Client: Which surface of the target, a DUF2249 domain-containing protein from Pseudomonadota, does this nanobody cover?

Consultant: Two helical stretches and a neighbouring loop, where nonpolar side chains sit among charged ones. All structures and binding effects here are computed, not measured, and may be mistaken.

Client: These are the sequences, each numbered sequentially rather than by an antibody scheme.

Target: MPSHELDLRHLEAPEPMVRALDAANRLAPGGAVAIVAPRLPRPLLMELAHMGFDAEPEEAQADGSVRVVIRRPDDAETAA

Starting nanobody: EVQLVESGGGLVQAGGSLRLSCVASGISLRNAVMAWYRQPPGNERDWVATILSLGTEYADSVKGRFTVSRDNAKNTLYLQMNSLEPEDTATYYCWDVLRKIWGQGTLVTVSS

Predicted complex (target, then binder):
Amino acid sequence: MPSHELDLRHLEAPEPMVRALDAANRLAPGGAVAIVAPRLPRPLLMELAHMGFDAEPEEAQADGSVRVVIRRPDDAETAA
Amino acid sequence: EVQLVESGGGLVQAGGSLRLSCVASGISLRNAVMAWYRQPPGNERDWVATILSLGTEYADSVKGRFTVSRDNAKNTLYLQMNSLEPEDTATYYCWDVLRKIWGQGTLVTVSS
């Protein structure tokens, strides 16, 4: 379970994207953070994958929001 | 050091077009998440557009009129602005989202 969760549901564009990317970028190798987006954030998921993160959306909640767990792989071998 | 330098601003009639450039140095834009913001006179900076590695997002007020793109060979971000309106008058800034670095801005004035 990630150590913290960012609720992004109340933010207007571009803030959910900006905040989620910033949180992912701050992760230590092997770290994780959860976000809650107002709906399935396909552009964010694509960008996180391109950056090398695992981003696993959960089933949409009753209000249409989606919780996404973002994980940074351990990159000690790739930090060279 | 990282620098972002905008250019291409000027005076244009309503209905006209301009293309803004943002040249980056000290970083590669290839995988950078970049954005355009604008600051109308006497107002706060407003988001205009974001370019991701594989996609773009636009503020509703510019969607269909503005197009952001990048040229990785020239390390340059572009904003093509069409169908300009007086409310588009602003200083336009490029922004490196993750490094939190602003350019100096380029002024666009749209006359009626």

The nanobody's L52, in CDR2, rests against the target's M17, P43 and E47. Can L52I out-bind the starting design?

Consultant: No, it is predicted to fall short. Isoleucine keeps P43 and E47 but loses M17, although the binder's S53 gains a hydrogen bond to the target's H50. Branching nearer the backbone probably costs it reach.

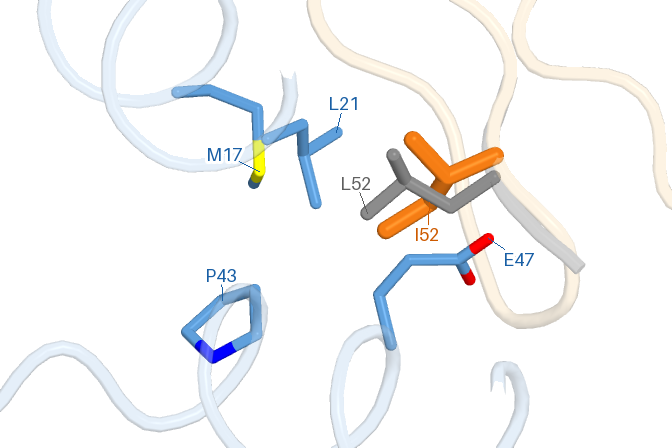
L52I beside M17, L21, P43 and E47, with the old side chain gray, the new one orange and target residues blue. In every panel, a dashed line is a polar contact in that particular model; the description keeps to bonds found in a majority of the models.

Client: Identify the impact of L52H, at that same leucine, on binding strength.

Consultant: Predicted strength drops sharply, and the model cannot place the binder reliably. A small, polar ring may be a poor partner for the greasy M17.

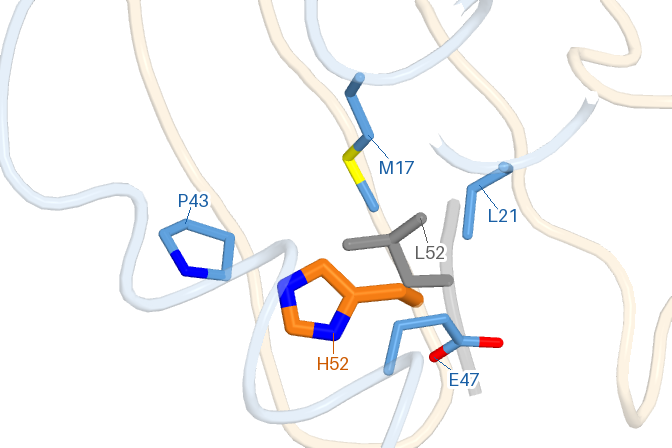
L52H with the target's M17, L21, P43 and E47.

Client: The binder's V33, in CDR1, touches the target's L21 and E47. Is V33W expected to enhance or reduce affinity?

Consultant: It is expected to reduce it. Tryptophan keeps both partners and hydrogen-bonds to E47, and further contacts form elsewhere. But the binder's N31 loses its hydrogen bond to H50, and its L98 loses L21, suggesting that the bulk displaces useful contacts.

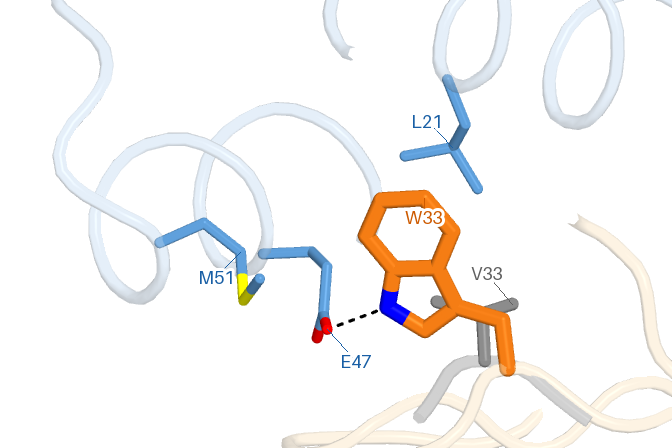
V33W with the target's L21, E47 and M51.

Client: Back at L52, against M17, P43 and E47, can the L52F candidate beat the incumbent?

Consultant: Yes, by prediction it can, and it becomes the incumbent. Phenylalanine keeps M17 and E47 and trades P43 for L21. The binder's L54 gains a backbone hydrogen bond to E47, while V33 eases off the target. The flat, nonpolar ring probably bridges M17 and L21 better than leucine does.

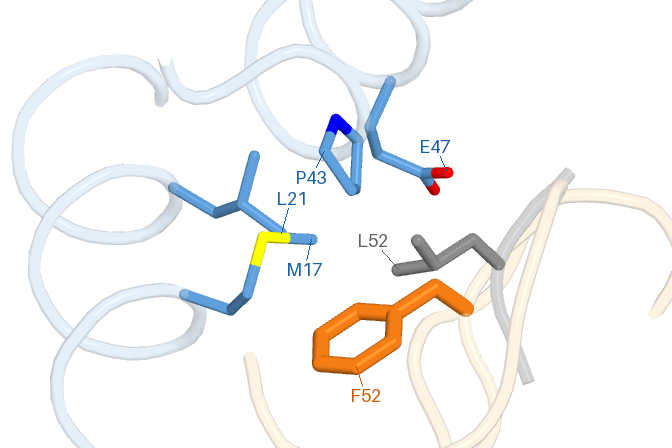
L52F with the target's M17, L21, P43 and E47.

Client: In CDR3, L98 now lies against the target's L21, D22 and N25. What does L98Q do to binding strength?

Consultant: It decreases greatly in the prediction, with no dependable docking. Although D22 and N25 are polar, nonpolar contact with L21 may matter more than anything an amide offers.

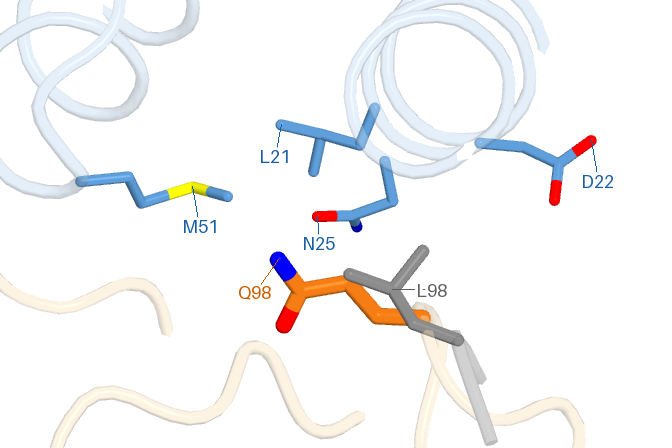
L98Q with the target's L21, D22, N25 and M51.

Client: V33 now only grazes L21 and E47. Is V33E expected to raise or lower affinity?

Consultant: To lower it. The new carboxylate sits near the target's E47, so repulsion between negative charges is the likely cause.

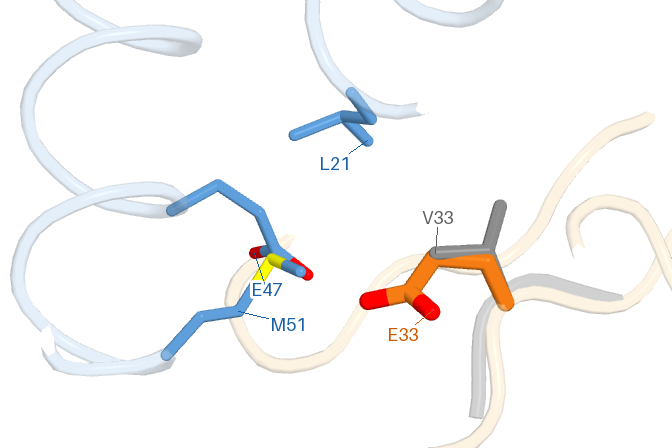
V33E with the target's L21, E47 and M51.

Client: Can L98Y, replacing the leucine on L21, D22 and N25, out-bind the incumbent?

Consultant: No, it is predicted to fall far short, and its placement is uncertain. The long, rigid ring may not fit where leucine does.

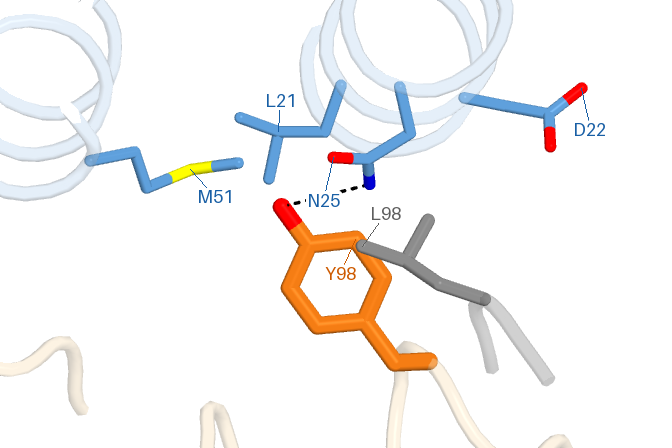
L98Y with the target's L21, D22, N25 and M51.

Client: L54, in CDR2, leans on the target's M46 and hydrogen-bonds to E47 through its backbone. Identify the impact of L54K.

Consultant: Computed binding strength falls steeply, leaving no trustworthy arrangement of the pair. A positive charge near E47 sounds attractive, but lysine probably covers M46 poorly.

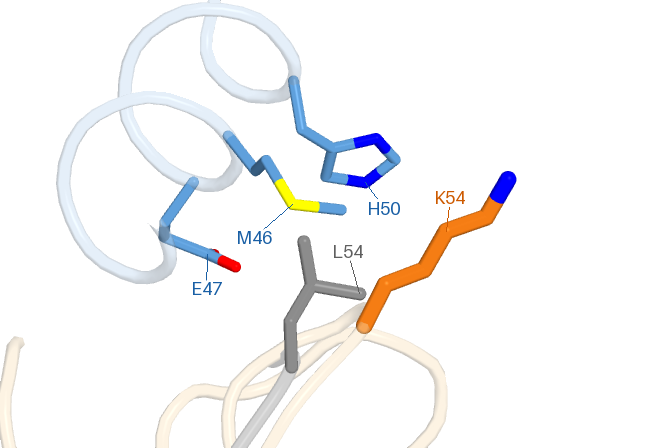
L54K with the target's M46, E47 and H50.

Client: Next door, S53 touches H50 and hydrogen-bonds to E47 through both backbone and side chain. Is S53R expected to enhance or reduce affinity?

Consultant: To reduce it greatly. No convincing complex emerges, so any reason is tentative, but a long, charged side chain may be hard to accommodate beside H50.

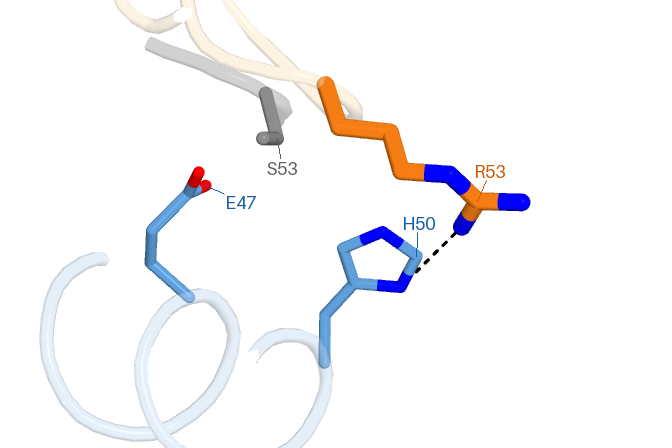
S53R with the target's E47 and H50.

Client: E57, also in CDR2, just brushes the target's A13, P14 and M17. Can E57A out-bind the incumbent?

Consultant: No, it is a predicted tie, so the incumbent stays. Alanine makes no lasting contact, suggesting that the glutamate contributes little.

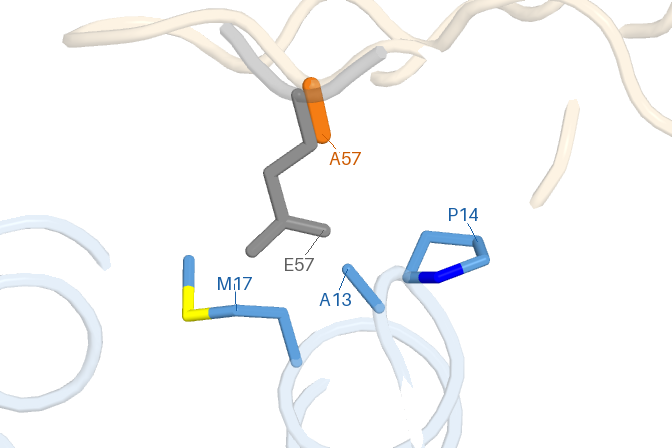
E57A with the target's A13, P14 and M17.

Client: How does L98P, at the leucine against L21, D22 and N25, affect binding strength?

Consultant: The prediction is a large decrease, with no well-defined binding position. Proline has less reach and constrains the backbone, which may distort CDR3.

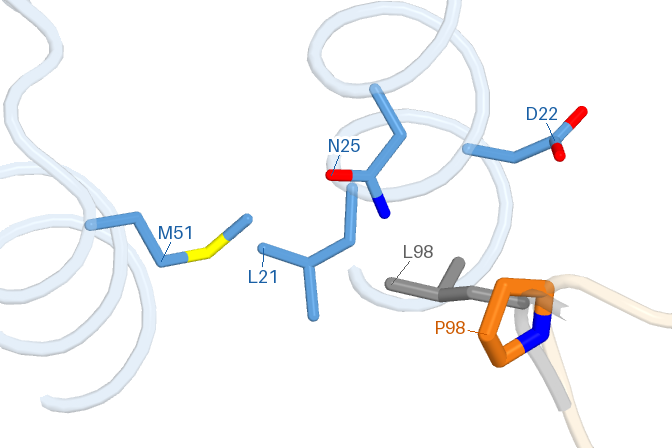
L98P with the target's L21, D22, N25 and M51.

Client: Returning to E57 and its faint contact with A13, P14 and M17, is E57F expected to enhance or reduce affinity?

Consultant: It is expected to reduce it. The ring settles on M17, and the binder's T50 reaches P14. These added contacts do not explain the loss.

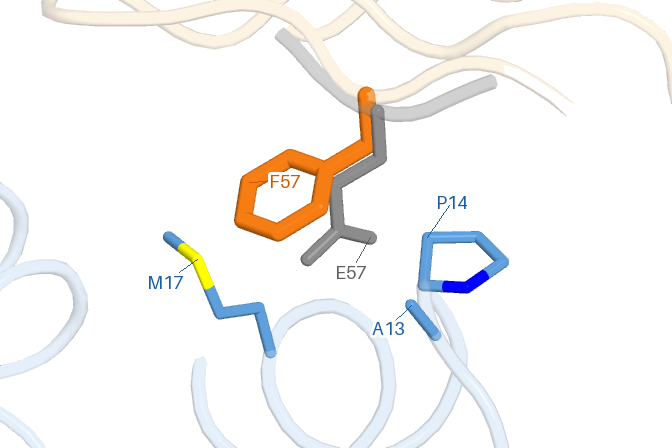
E57F with the target's A13, P14 and M17.

Client: Can L98E, again changing the contact with L21, D22 and N25, beat the incumbent?

Consultant: No, it is modelled as far weaker and finds no reliable fit. Glutamate would remove nonpolar contact with L21 and put negative charge near D22. Leucine's shape and greasiness both seem to matter.

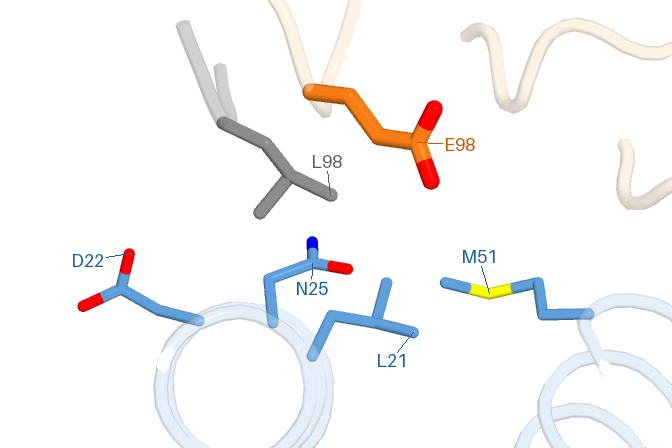
L98E with the target's L21, D22, N25 and M51.

Client: Identify the impact of L54Y, replacing the leucine that meets M46 and bonds to E47 through its backbone.

Consultant: Predicted binding strength decreases. The backbone bond survives, but tyrosine leaves M46 for M17 and P43. As with lysine, losing leucine's fit against M46 is a plausible cost.

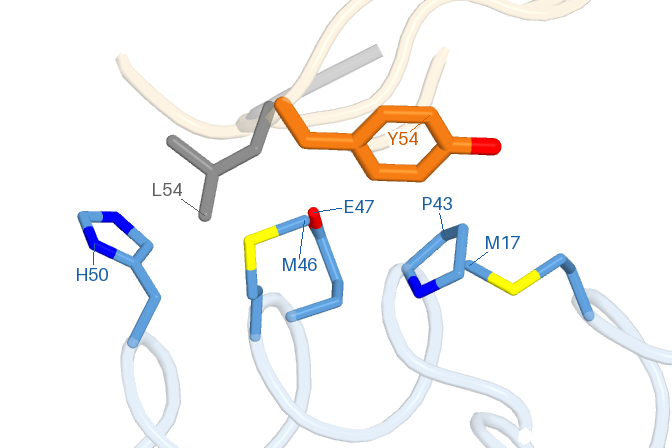
L54Y with the target's M17, P43, M46, E47 and H50.

Client: G55, in CDR2, has no persistent contact with the target. Is G55S expected to enhance or reduce affinity?

Consultant: To enhance it, so this replacement joins F52 in the incumbent. Serine only skims M17 and E47, too little to explain the gain. It might steady the loop, being less flexible than glycine.

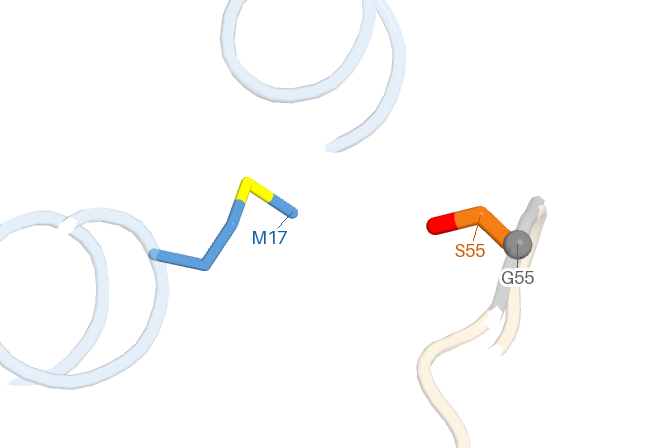
G55S with the target's M17.

Client: S53 still touches H50 and hydrogen-bonds to E47. Can S53I out-bind this incumbent?

Consultant: Yes, the predictions say it can, and it is carried forward. Isoleucine gives up the side-chain hydrogen bond, keeps the backbone one, and lies against both H50 and M51. Elsewhere, F52 reaches V18, L54 trades H50 for closer contact with E47, and S55 gains a backbone bond to E47. Nonpolar contact with M51 and a better-seated loop probably outweigh the lost hydroxyl.

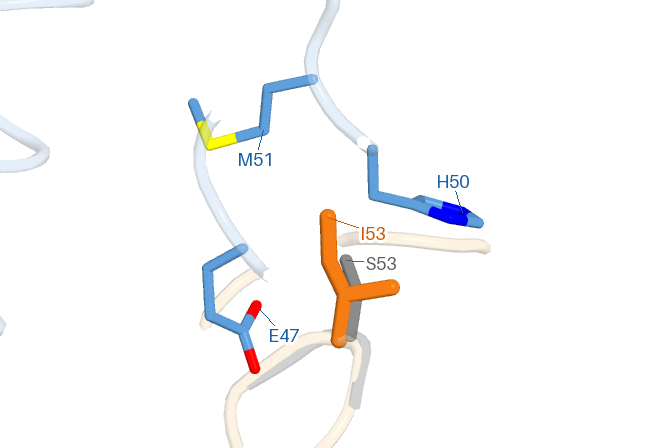
S53I with the target's E47, H50 and M51.

Client: F52 now contacts M17, V18, L21 and E47. What is the impact of F52W on binding strength?

Consultant: It decreases in the model. Tryptophan keeps those partners and adds P14, but S55 loses its hydrogen bonds to E47 and L98 loses N25. The larger ring seems to nudge the binder out of position.

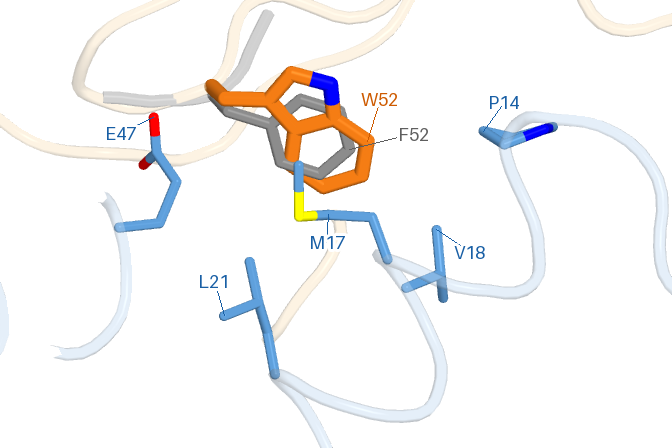
F52W with the target's P14, M17, V18, L21 and E47.

Client: I53 sits against H50 and M51, with its backbone bonded to E47. Is I53R expected to enhance or reduce affinity?

Consultant: To reduce it sharply. Arginine keeps the backbone bond and both touches and hydrogen-bonds to H50, but loses M51. Since it also fares badly as a replacement for serine, its length and charge are probably liabilities in themselves.

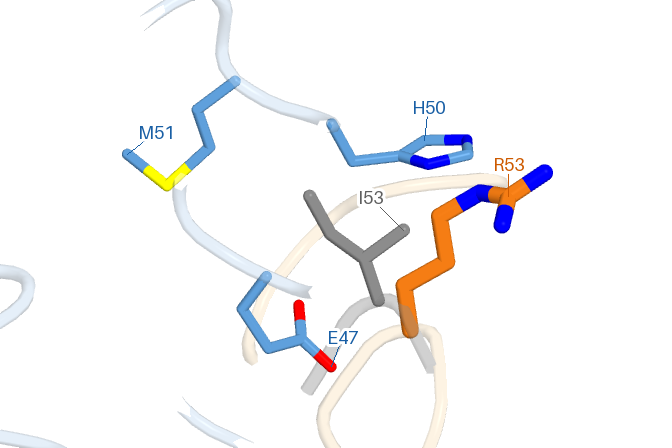
I53R with the target's E47, H50 and M51.

Client: Can F52Y, changing the ring on M17, V18, L21 and E47, out-bind the incumbent?

Consultant: No, they are predicted to be about level, so phenylalanine stays. Tyrosine loses V18 but keeps the rest. The shared six-membered ring appears to do the work, with the hydroxyl tolerated.

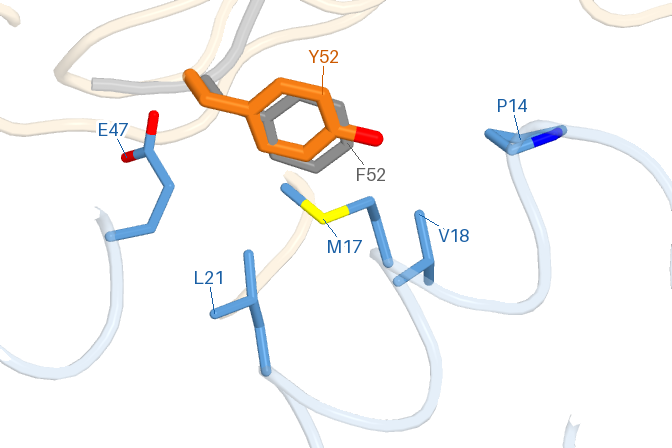
F52Y with the target's P14, M17, V18, L21 and E47.

Client: Which design comes out best overall?

Consultant: The one carrying L52F, S53I and G55S. It is predicted to bind far better than the start, with a confidently modelled interface.

Final nanobody: EVQLVESGGGLVQAGGSLRLSCVASGISLRNAVMAWYRQPPGNERDWVATIFILSTEYADSVKGRFTVSRDNAKNTLYLQMNSLEPEDTATYYCWDVLRKIWGQGTLVTVSS

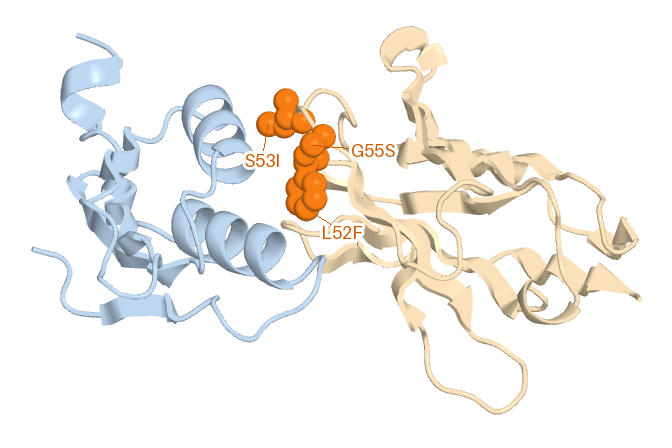
The whole final complex, with the target pale blue, the binder pale orange and side chains that differ from the start as orange spheres.

Client: What does this target want from a binder?

Consultant: The predictions favor well-fitted nonpolar side chains around a hydrogen-bonded anchor on the target's E47. In CDR2, that means phenylalanine or tyrosine at 52 across M17 and L21, isoleucine at 53 against H50 and M51, leucine at 54 on M46, and serine at 55. The backbone of 53 to 55 and the serine hydroxyl bond to E47.

In CDR3, they favor leucine at 98 against L21, D22 and N25. The binder's V97 on V18, its K100 salt bridge to D22, despite the like-charged R26 nearby, and its framework W47 on A13 and P14 complete the interface, though no candidate varies them.

They disfavor tryptophan at 33 or 52, isoleucine or histidine at 52, glutamate at 33, arginine at 53, lysine or tyrosine at 54, and every replacement tried at 98. Position 57 tolerates alanine but does worse with phenylalanine. Extra contacts alone are no guide: the predictions favor side chains that fit without disturbing their neighbours' hold on the target.